# A nanobody interface with Immunity protein 45 domain-containing protein

The target was a bacterial Immunity protein 45 domain-containing protein.

Target sequence: MTWVKIKDYRRATLNAGTVFRFPAQVPFESIVDWMLMEDSISDSGFSLFCVSGYHSGQVELRLPAEAKTETNRSIMTRWVCENWQQWIYTHAKVSDVWIREGYSAPEVLPDKNALEN

Starting nanobody, numbered sequentially along its chain: EVQLVESGGGLVQPGGSLRLSCAASGFTSSDYIMAWFRQAPGKEREGVSGINTKRGKTYYADSVKGRFTISSDNAKNTVYLQMNSLRPEDTAVYYCARIRRGRTGPTPDRGYDYWGKGTLVTVSS

Predicted starting complex, target first:
């Protein structure tokens, strides 16, 4: 899995597990990762969840019904691009947003000595 | 109605200290990030410091690390910014702001849902 600019992303839909990486300002870290996740509370059935740094584990935004596809349980890529600054994060241009379709665990468990370093 | 009121600004010499306060009213949730921003003449508003009032985690811009300390008194719904070793480049209007986690609407104003009116800090000899 590799990072691609969202404006170069070829698929019309975004699935749960998609990660958005973008520059941010204090009180956020300078680079943040937010993951698209399913939730039953949001009108769209989806939210953005912080997966990086000291904000990890927090829901940032619950996406509106207009962001979802009508027939698929997905979020429209076009909606995200057109509404990034208004709905998602004002201080990052959509041209600076990278996406990755998911997170993959590495093939081996961490080495105790590497974790300490 | 949510309201944020800053106080504690003023004129101070380089090397001096000030303590800013941000009193919040009109909300009861402790799961917010409260932040200080500043805007110098001719510059964009920039983030200075923030605190997650529930978890106690603090955040600082590189330009203020080691000199500024943010803290909160959740019983009083107040956030403080202790500013030490002040420099002329710290001169700005300082604003308090709140970030609501889990919002269900668009970003109403620069990604934060409430702002104070600001308090002026002038660092000059």
């Amino acid at each position: 899995m590799t990072w691609v600019k969202i404006k170069d992303y070829r698929r019309a839909t975004l699935n749960a597990g998609t990660v958005f990486r973008f520059p941010a300002q204090v009180p956020f870290e300078s680079i943040v990762d937010w993951m698209l996740m399913e939730d039953s509370i949001s009108d769209s059935g989806f939210s953005l969840f912080c997966v990086s740094g000291y904000h990890s584990g927090q829901v940032e935004l619950r996406l509106p019904a207009e962001a979802k596809t009508e027939t698929n349980r997905s979020i429209m890529t076009r909606w995200v691009c057109e509404n990034w600054q208004q709905w998602i994060y004002t201080h990052a241009k959509v041209s600076d947003v990278w996406i990755r379709e998911g997170y993959s665990a590495p093939e081996v468990l961490p080495d105790k000595n590497a974790l300490e370093n | 109605e949510v309201q944020l009121v800053e106080s504690g600004g003023g004129l101070v010499q380089p090397g001096g200290s000030l303590r800013l306060s941000c009193a919040a009213s009109g909300f009861t949730s402790s799961d917010y990030i409260m932040a200080w921003f500043r805007q110098a003449p001719g510059k964009e508003r920039e983030g200075v410091s923030g605190i997650n009032t529930k978890r106690g985690k603090t955040y600082y811009a590189d330009s203020v690390k080691g000199r500024f300390t943010i803290s909160s008194d959740n019983a009083k719904n107040t956030v403080y910014l202790q500013m030490n070793s002040l420099r002329p480049e710290d001169t700005a209007v300082y604003y308090c702001a709140r970030i609501r986690r889990g919002r269900t609407g668009p970003t109403p104003d620069r990604g934060y849902d409430y702002w104070g009116k600001g308090t002026l800090v002038t660092v000059s000899s």

All structures and binding outcomes described here were computed, not measured.

## The binder's CDR3 and CDR2 loops

The predicted effect of P106W on binding was strongly negative. In CDR3 of the starting binder, P106 rested against the target's helical Q86 and W87. The variant could not be placed reliably, perhaps because tryptophan added bulk and removed proline's restraint on the loop. The parent sequence, meaning the best design so far, stayed unchanged.

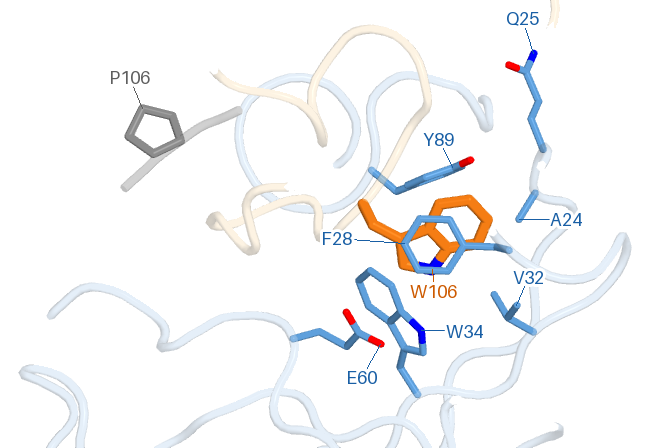
P106W overlaid on the earlier pose near target F28, W34, E60 and Y89, with the old side chain gray, the new one orange and target residues blue. Dashes in these pictures mark polar contacts in a single prediction; the description keeps to bonds found in a majority of the models.

With Y59H in CDR2, predicted binding improved greatly. The tyrosine had lain against target P27, Y54 and H55, hydrogen bonding to H55. Histidine instead bonded to the backbone of F28 and touched E29 and Y54. The smaller ring apparently let the surrounding surface resettle: binder F37 replaced I33 against target P27, and binder N52 bonded to the target's Y54 backbone. This variant became the parent sequence.

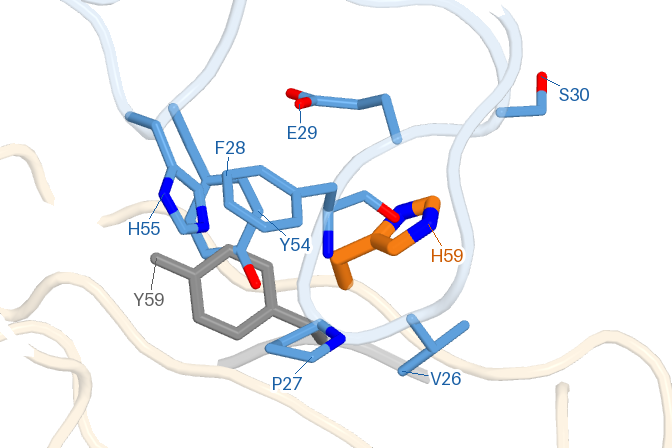
Y59H beside target P27, F28, E29, Y54 and H55.

## Around the target's Y54 and V59

After I33F in CDR1, the binder was expected to bind far more loosely. Isoleucine had touched target Y54 and H55, and phenylalanine kept both while reaching Q58. The contacts did not explain the loss, although the rigid ring may have fitted poorly.

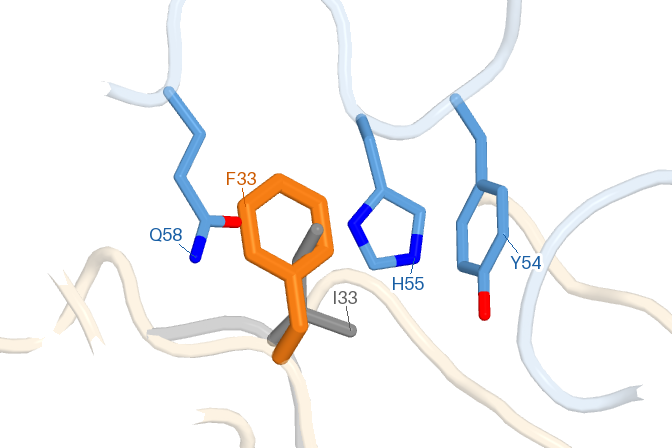
I33F with target Y54, H55 and Q58.

G102V, within CDR3, strongly disfavored binding in the model. Glycine had formed a backbone-to-backbone hydrogen bond with target V59, which valine exchanged for packing against V59 and R62. Binder F37 also lost target P27, and binder R100 lost its backbone bond to Q58. A branched side chain probably obstructed the close approach of the backbones.

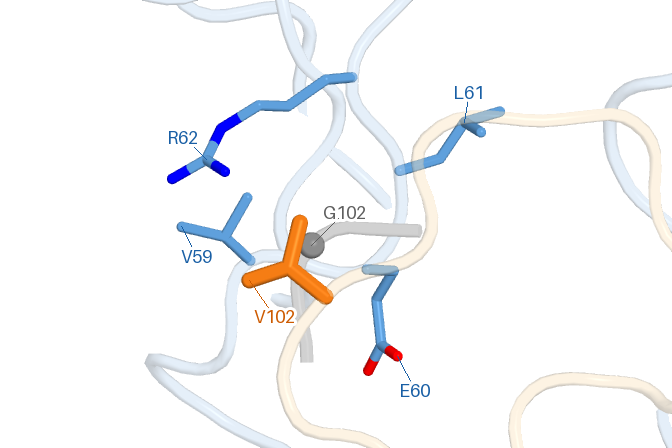
G102V alongside target V59, E60, L61 and R62.

Introducing K57S in CDR2 left predicted binding about the same. Lysine had leaned on target Y54, whereas serine only grazed it. Small shifts elsewhere, including binder H59 meeting target F28 and binder A61 meeting V26, may have compensated. The swap was not kept.

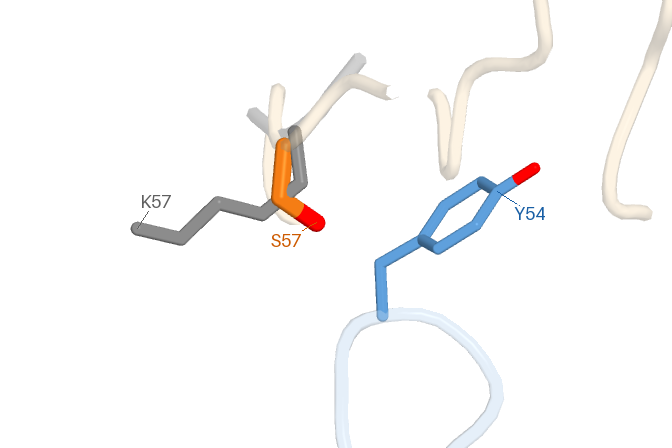
K57S next to target Y54.

The computed effect of G102A was negative. Alanine preserved glycine's backbone bond to target V59 and added packing against V59 and R62, yet the binder's F37 and R100 contacts disappeared as they had with valine. The penalty was milder than valine's, suggesting that this position had little room for even a methyl group.

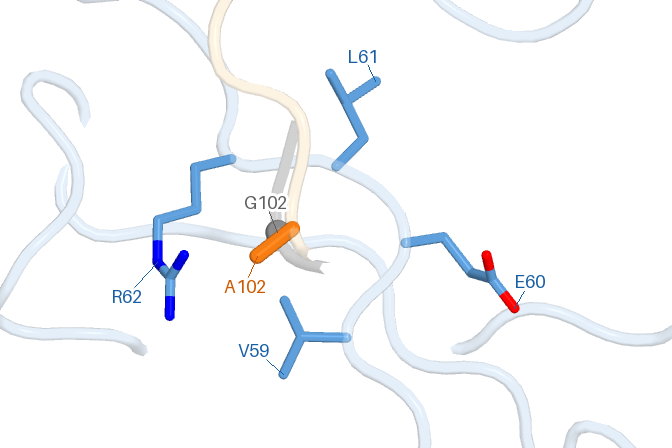
G102A alongside target V59, E60, L61 and R62.

## The surface facing the target's P27 and Y54

With G50R in CDR2, predicted binding deteriorated sharply. Glycine had only brushed target P27 and Y54, and the variant had no dependable binding orientation. A long, charged side chain probably could not fit between the two surfaces there.

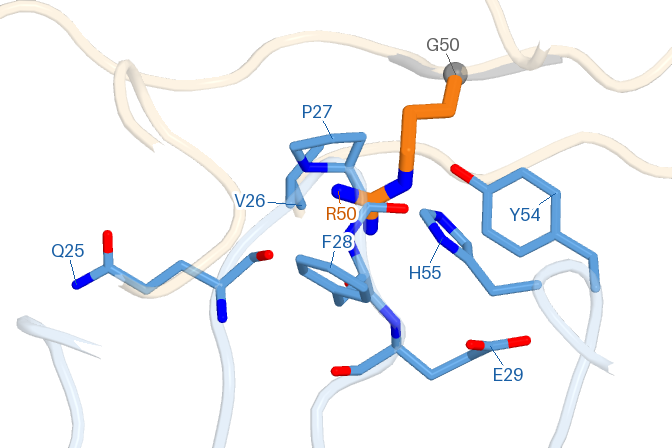
G50R overlaid on the earlier pose near target P27, F28, Y54 and H55.

After G50R and P106N together, the binder was again expected to bind far more loosely. The swaps replaced the glycine near target P27 and Y54 and the proline against W87, and the complex could not be modelled with confidence. Since G50R had been very damaging alone, the influence of P106N remained unknown.

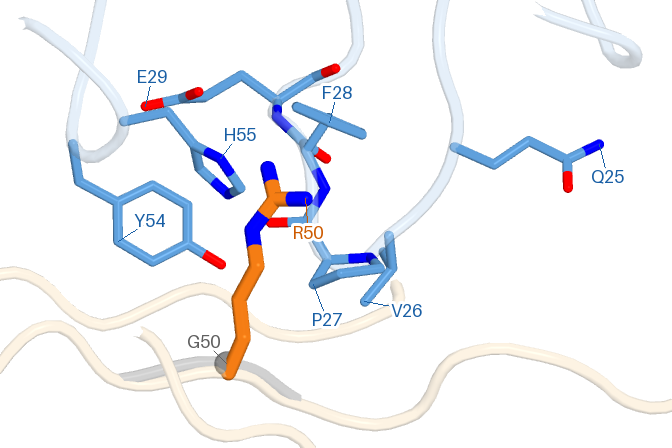
G50R, from the double variant, overlaid on the earlier pose near target P27, F28 and Y54.

The combination of H59Y, T104D and P106R strongly disfavored predicted binding. It removed the histidine that bonded to the target's F28 backbone, the threonine against R62 and the proline against W87. Aspartate might in principle have paired with R62, but no reliable arrangement emerged. The reversal of Y59H plausibly contributed, though the three effects could not be separated.

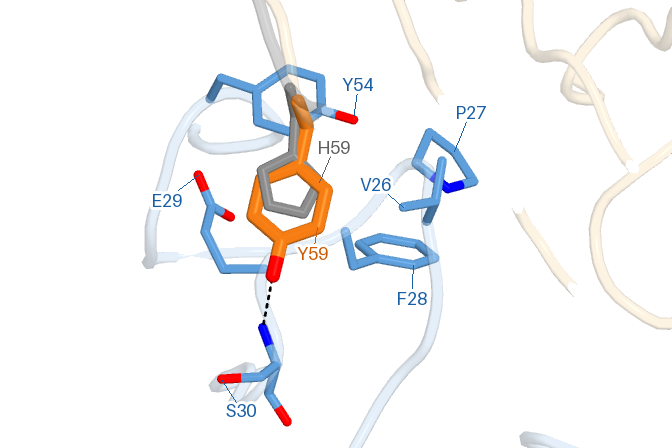
H59Y, from the triple variant, among target P27, F28, E29 and Y54.

Introducing I33P greatly lowered predicted binding. Isoleucine had covered target Y54 and H55, and with proline the binder's placement became uncertain. Proline offered less reach and no backbone amide hydrogen, so it may have disturbed both the packing and the local fold. The parent sequence still carried only Y59H.

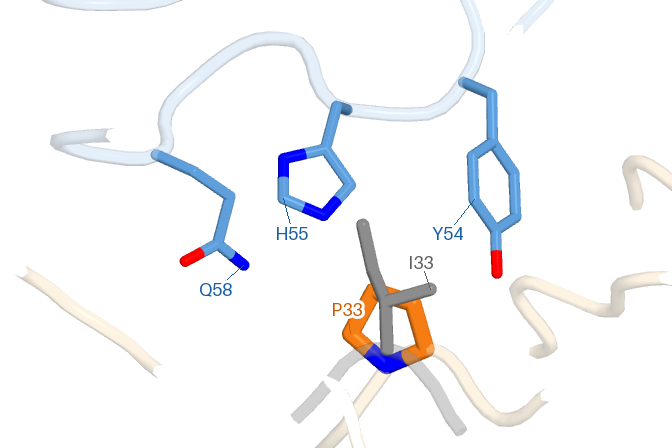
I33P with target Y54, H55 and Q58.

## CDR3 along the target's strand and helix

The predicted effect of K57S, I99Y and T107V together was strongly positive. Binder S57 touched target Y54, as lysine had. Binder I99 had contacted P27, whereas tyrosine lay against F28, H55 and E60 and hydrogen bonded to E60. At binder position 107, valine gave up threonine's side-chain bond to the target's Q86 backbone but kept the bond between backbones and added packing against W87 and I88.

K57S had been neutral alone, so the gain probably came from the CDR3 swaps, although neither was isolated. Tyrosine suited a site mixing rings with a carboxylate, and valine suited the helix's nonpolar side chains. All three swaps entered the parent sequence.

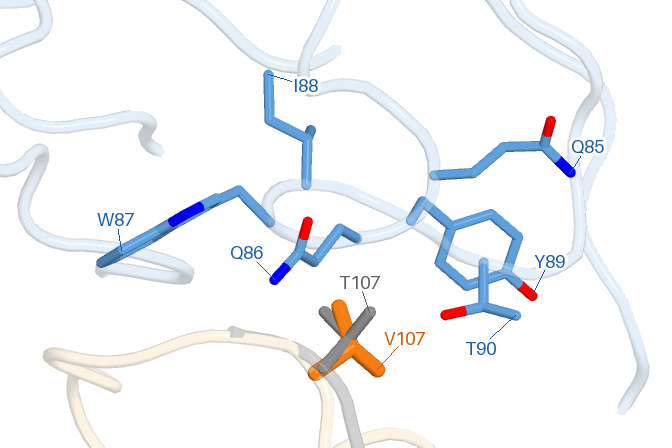
T107V, from the triple variant, against target Q86, W87 and I88.

With Y112F in CDR3, computed binding deteriorated sharply. Both rings rested on target P27, and the only contact lost was a hydrogen bond from binder R55 to the target's Y54 backbone. The hydroxyl appeared to matter, but the contacts did not show why.

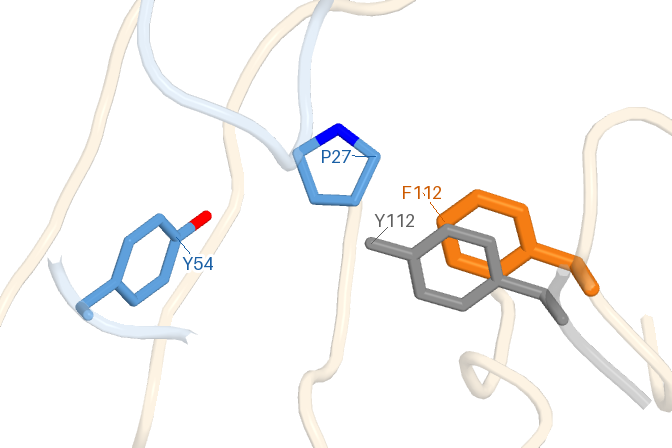
Y112F near target P27 and Y54.

After R103N, the binder was predicted to bind more loosely. This CDR3 arginine had paired its backbone with target E60 and R62, lain along L61 and reached the backbones of W87 and I88 with its side chain. Asparagine retained only the backbone bond to R62. It was presumably too short to bridge the target's strand and helix.

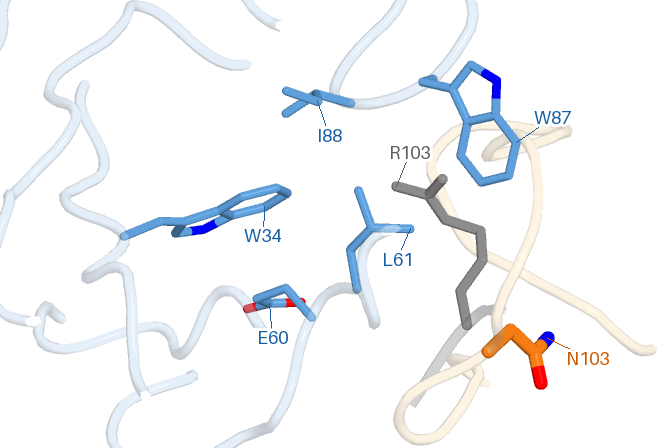
R103N among target E60, L61, W87 and I88.

Together, I33V, Y99N and G105D strongly disfavored modelled binding. They shortened the isoleucine against target Y54, H55 and Q58, removed the tyrosine spanning F28, H55 and E60, and placed a charge near L61 and W87. The model found no trustworthy complex. Lost packing was a plausible cause, but no single swap could be blamed.

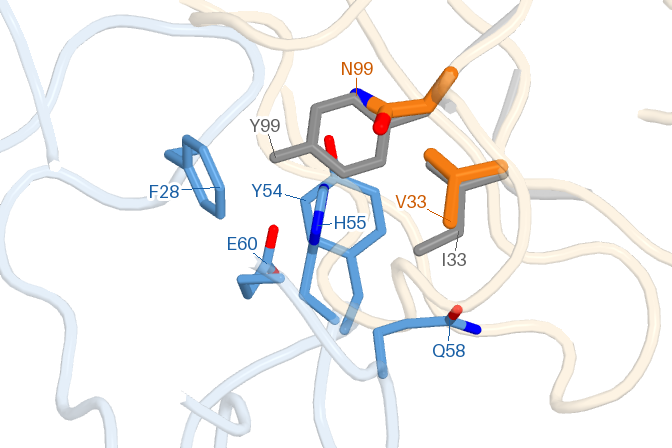
Y99N and I33V overlaid on the earlier pose near target F28, Y54, H55, Q58 and E60.

Introducing Y99R and R101G greatly lowered predicted binding. Binder Y99 had supplied ring contacts and the bond to target E60, while binder R101 only skimmed Q58, V59 and R62. The variant's position on the target was unresolved. Losing the ring or loosening CDR3 with glycine may have outweighed any attraction between the new arginine and E60.

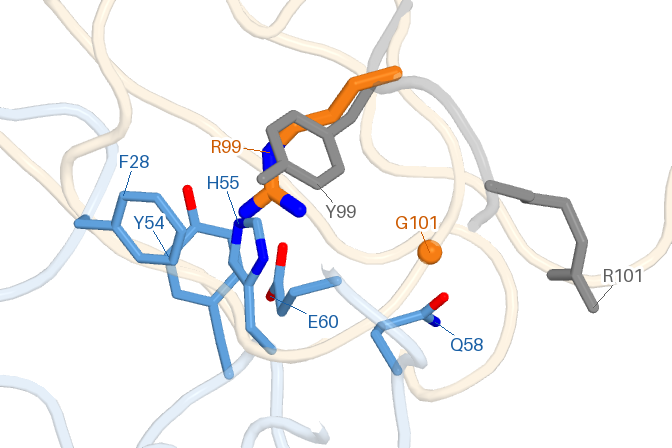
Y99R and R101G overlaid on the earlier pose near target F28, H55, Q58 and E60.

## The margins of CDR3 and the CDR1 surface

The predicted effect of R100P with G105E was positive. Neither arginine nor proline at binder position 100 held a steady target contact, and glutamate at 105 only grazed target L61 and W87, as glycine had. Binder R55 even lost its bond to the target's Y54 backbone, so contacts did not explain the gain. The swaps may have stiffened CDR3 or helped by making it less positive. Both joined the parent sequence.

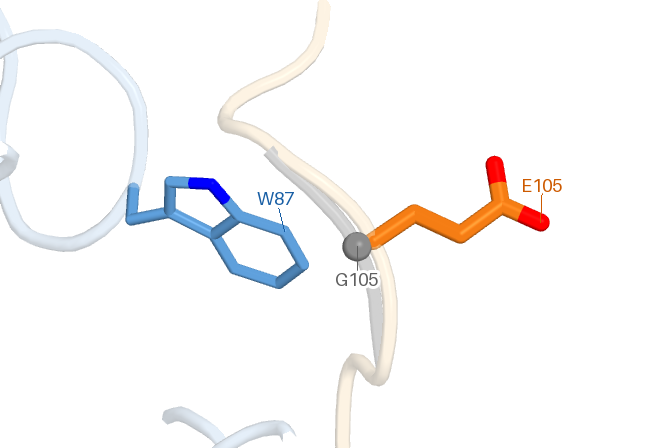
G105E, from the double variant, near target W87.

With P100Q and E105R, predicted binding declined. Glutamine brushed target Q58, which proline had not, and arginine remained as peripheral to L61 and W87 as glutamate. Binder R110 gained target H91, while binder V107 lost its packing against Q86. Either added flexibility or added positive charge could have been responsible, and the pair was discarded.

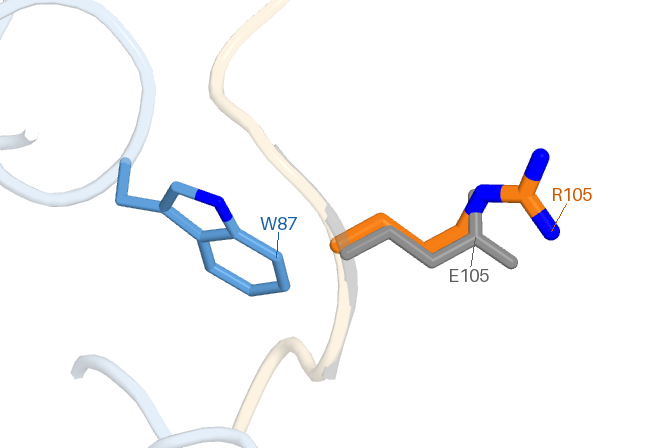
E105R, from the double variant, near target W87.

After A35I in CDR1, the binder was expected to bind more loosely. Both residues touched target P27. Binder R103 gained a backbone bond to E60, but binder I33 lost target Q58 and binder V107 lost I88. The larger side chain may have nudged the nanobody away from its earlier fit.

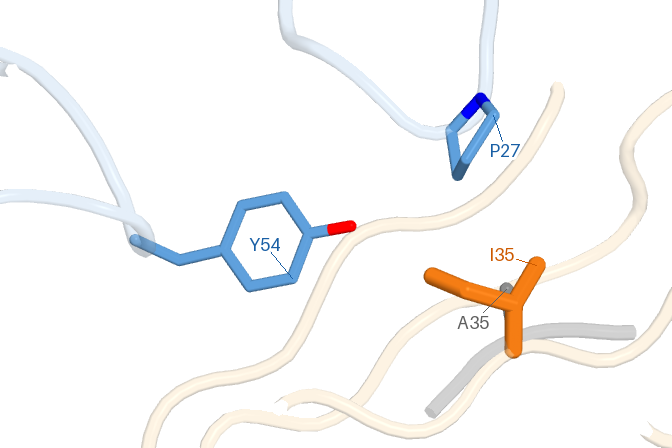
A35I beside target P27 and Y54.

## The resulting complex

The best design carried K57S, Y59H, I99Y, R100P, G105E and T107V. It was predicted to bind far better than the start, with a confidently modelled interface.

Final sequence: EVQLVESGGGLVQPGGSLRLSCAASGFTSSDYIMAWFRQAPGKEREGVSGINTKRGSTHYADSVKGRFTISSDNAKNTVYLQMNSLRPEDTAVYYCARYPRGRTEPVPDRGYDYWGKGTLVTVSS

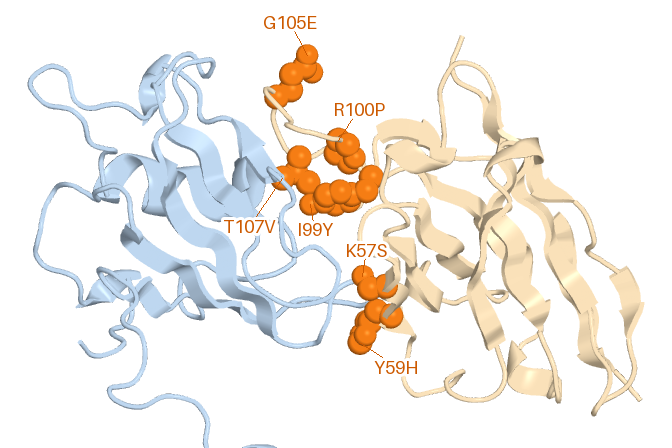
The final complex, with the target pale blue, the binder pale orange and side chains changed from the start shown as orange spheres.

## What the target wanted from a binder

Around the target's P27, F28, Y54 and H55, the predictions favored a close fit. Binder H59 bonded to the F28 backbone, while N52 and S57 bonded to the Y54 backbone, although position 57 also tolerated lysine. Binder I33 covered Y54 and H55, and A35, F37 and Y112 surrounded P27. Small residues were preferred at 35 and 50, isoleucine over phenylalanine or proline at 33, and tyrosine over phenylalanine at 112.

Along the target's V59 to R62 and its Q86 to I88 helix, the predictions favored backbone pairing supported by selected side chains. Glycine at binder position 102 allowed a close approach, arginine at 103 bridged strand and helix, and proline at 106 rested against W87. Tyrosine at 99, valine at 107, proline at 100 and glutamate at 105 were favored too, but only as members of combinations.

The clearest changes to avoid were added bulk at binder positions 33, 35, 50, 102 and 106, and a shortened side chain at 103. Extra contact at the swapped residue did not by itself make predicted binding stronger.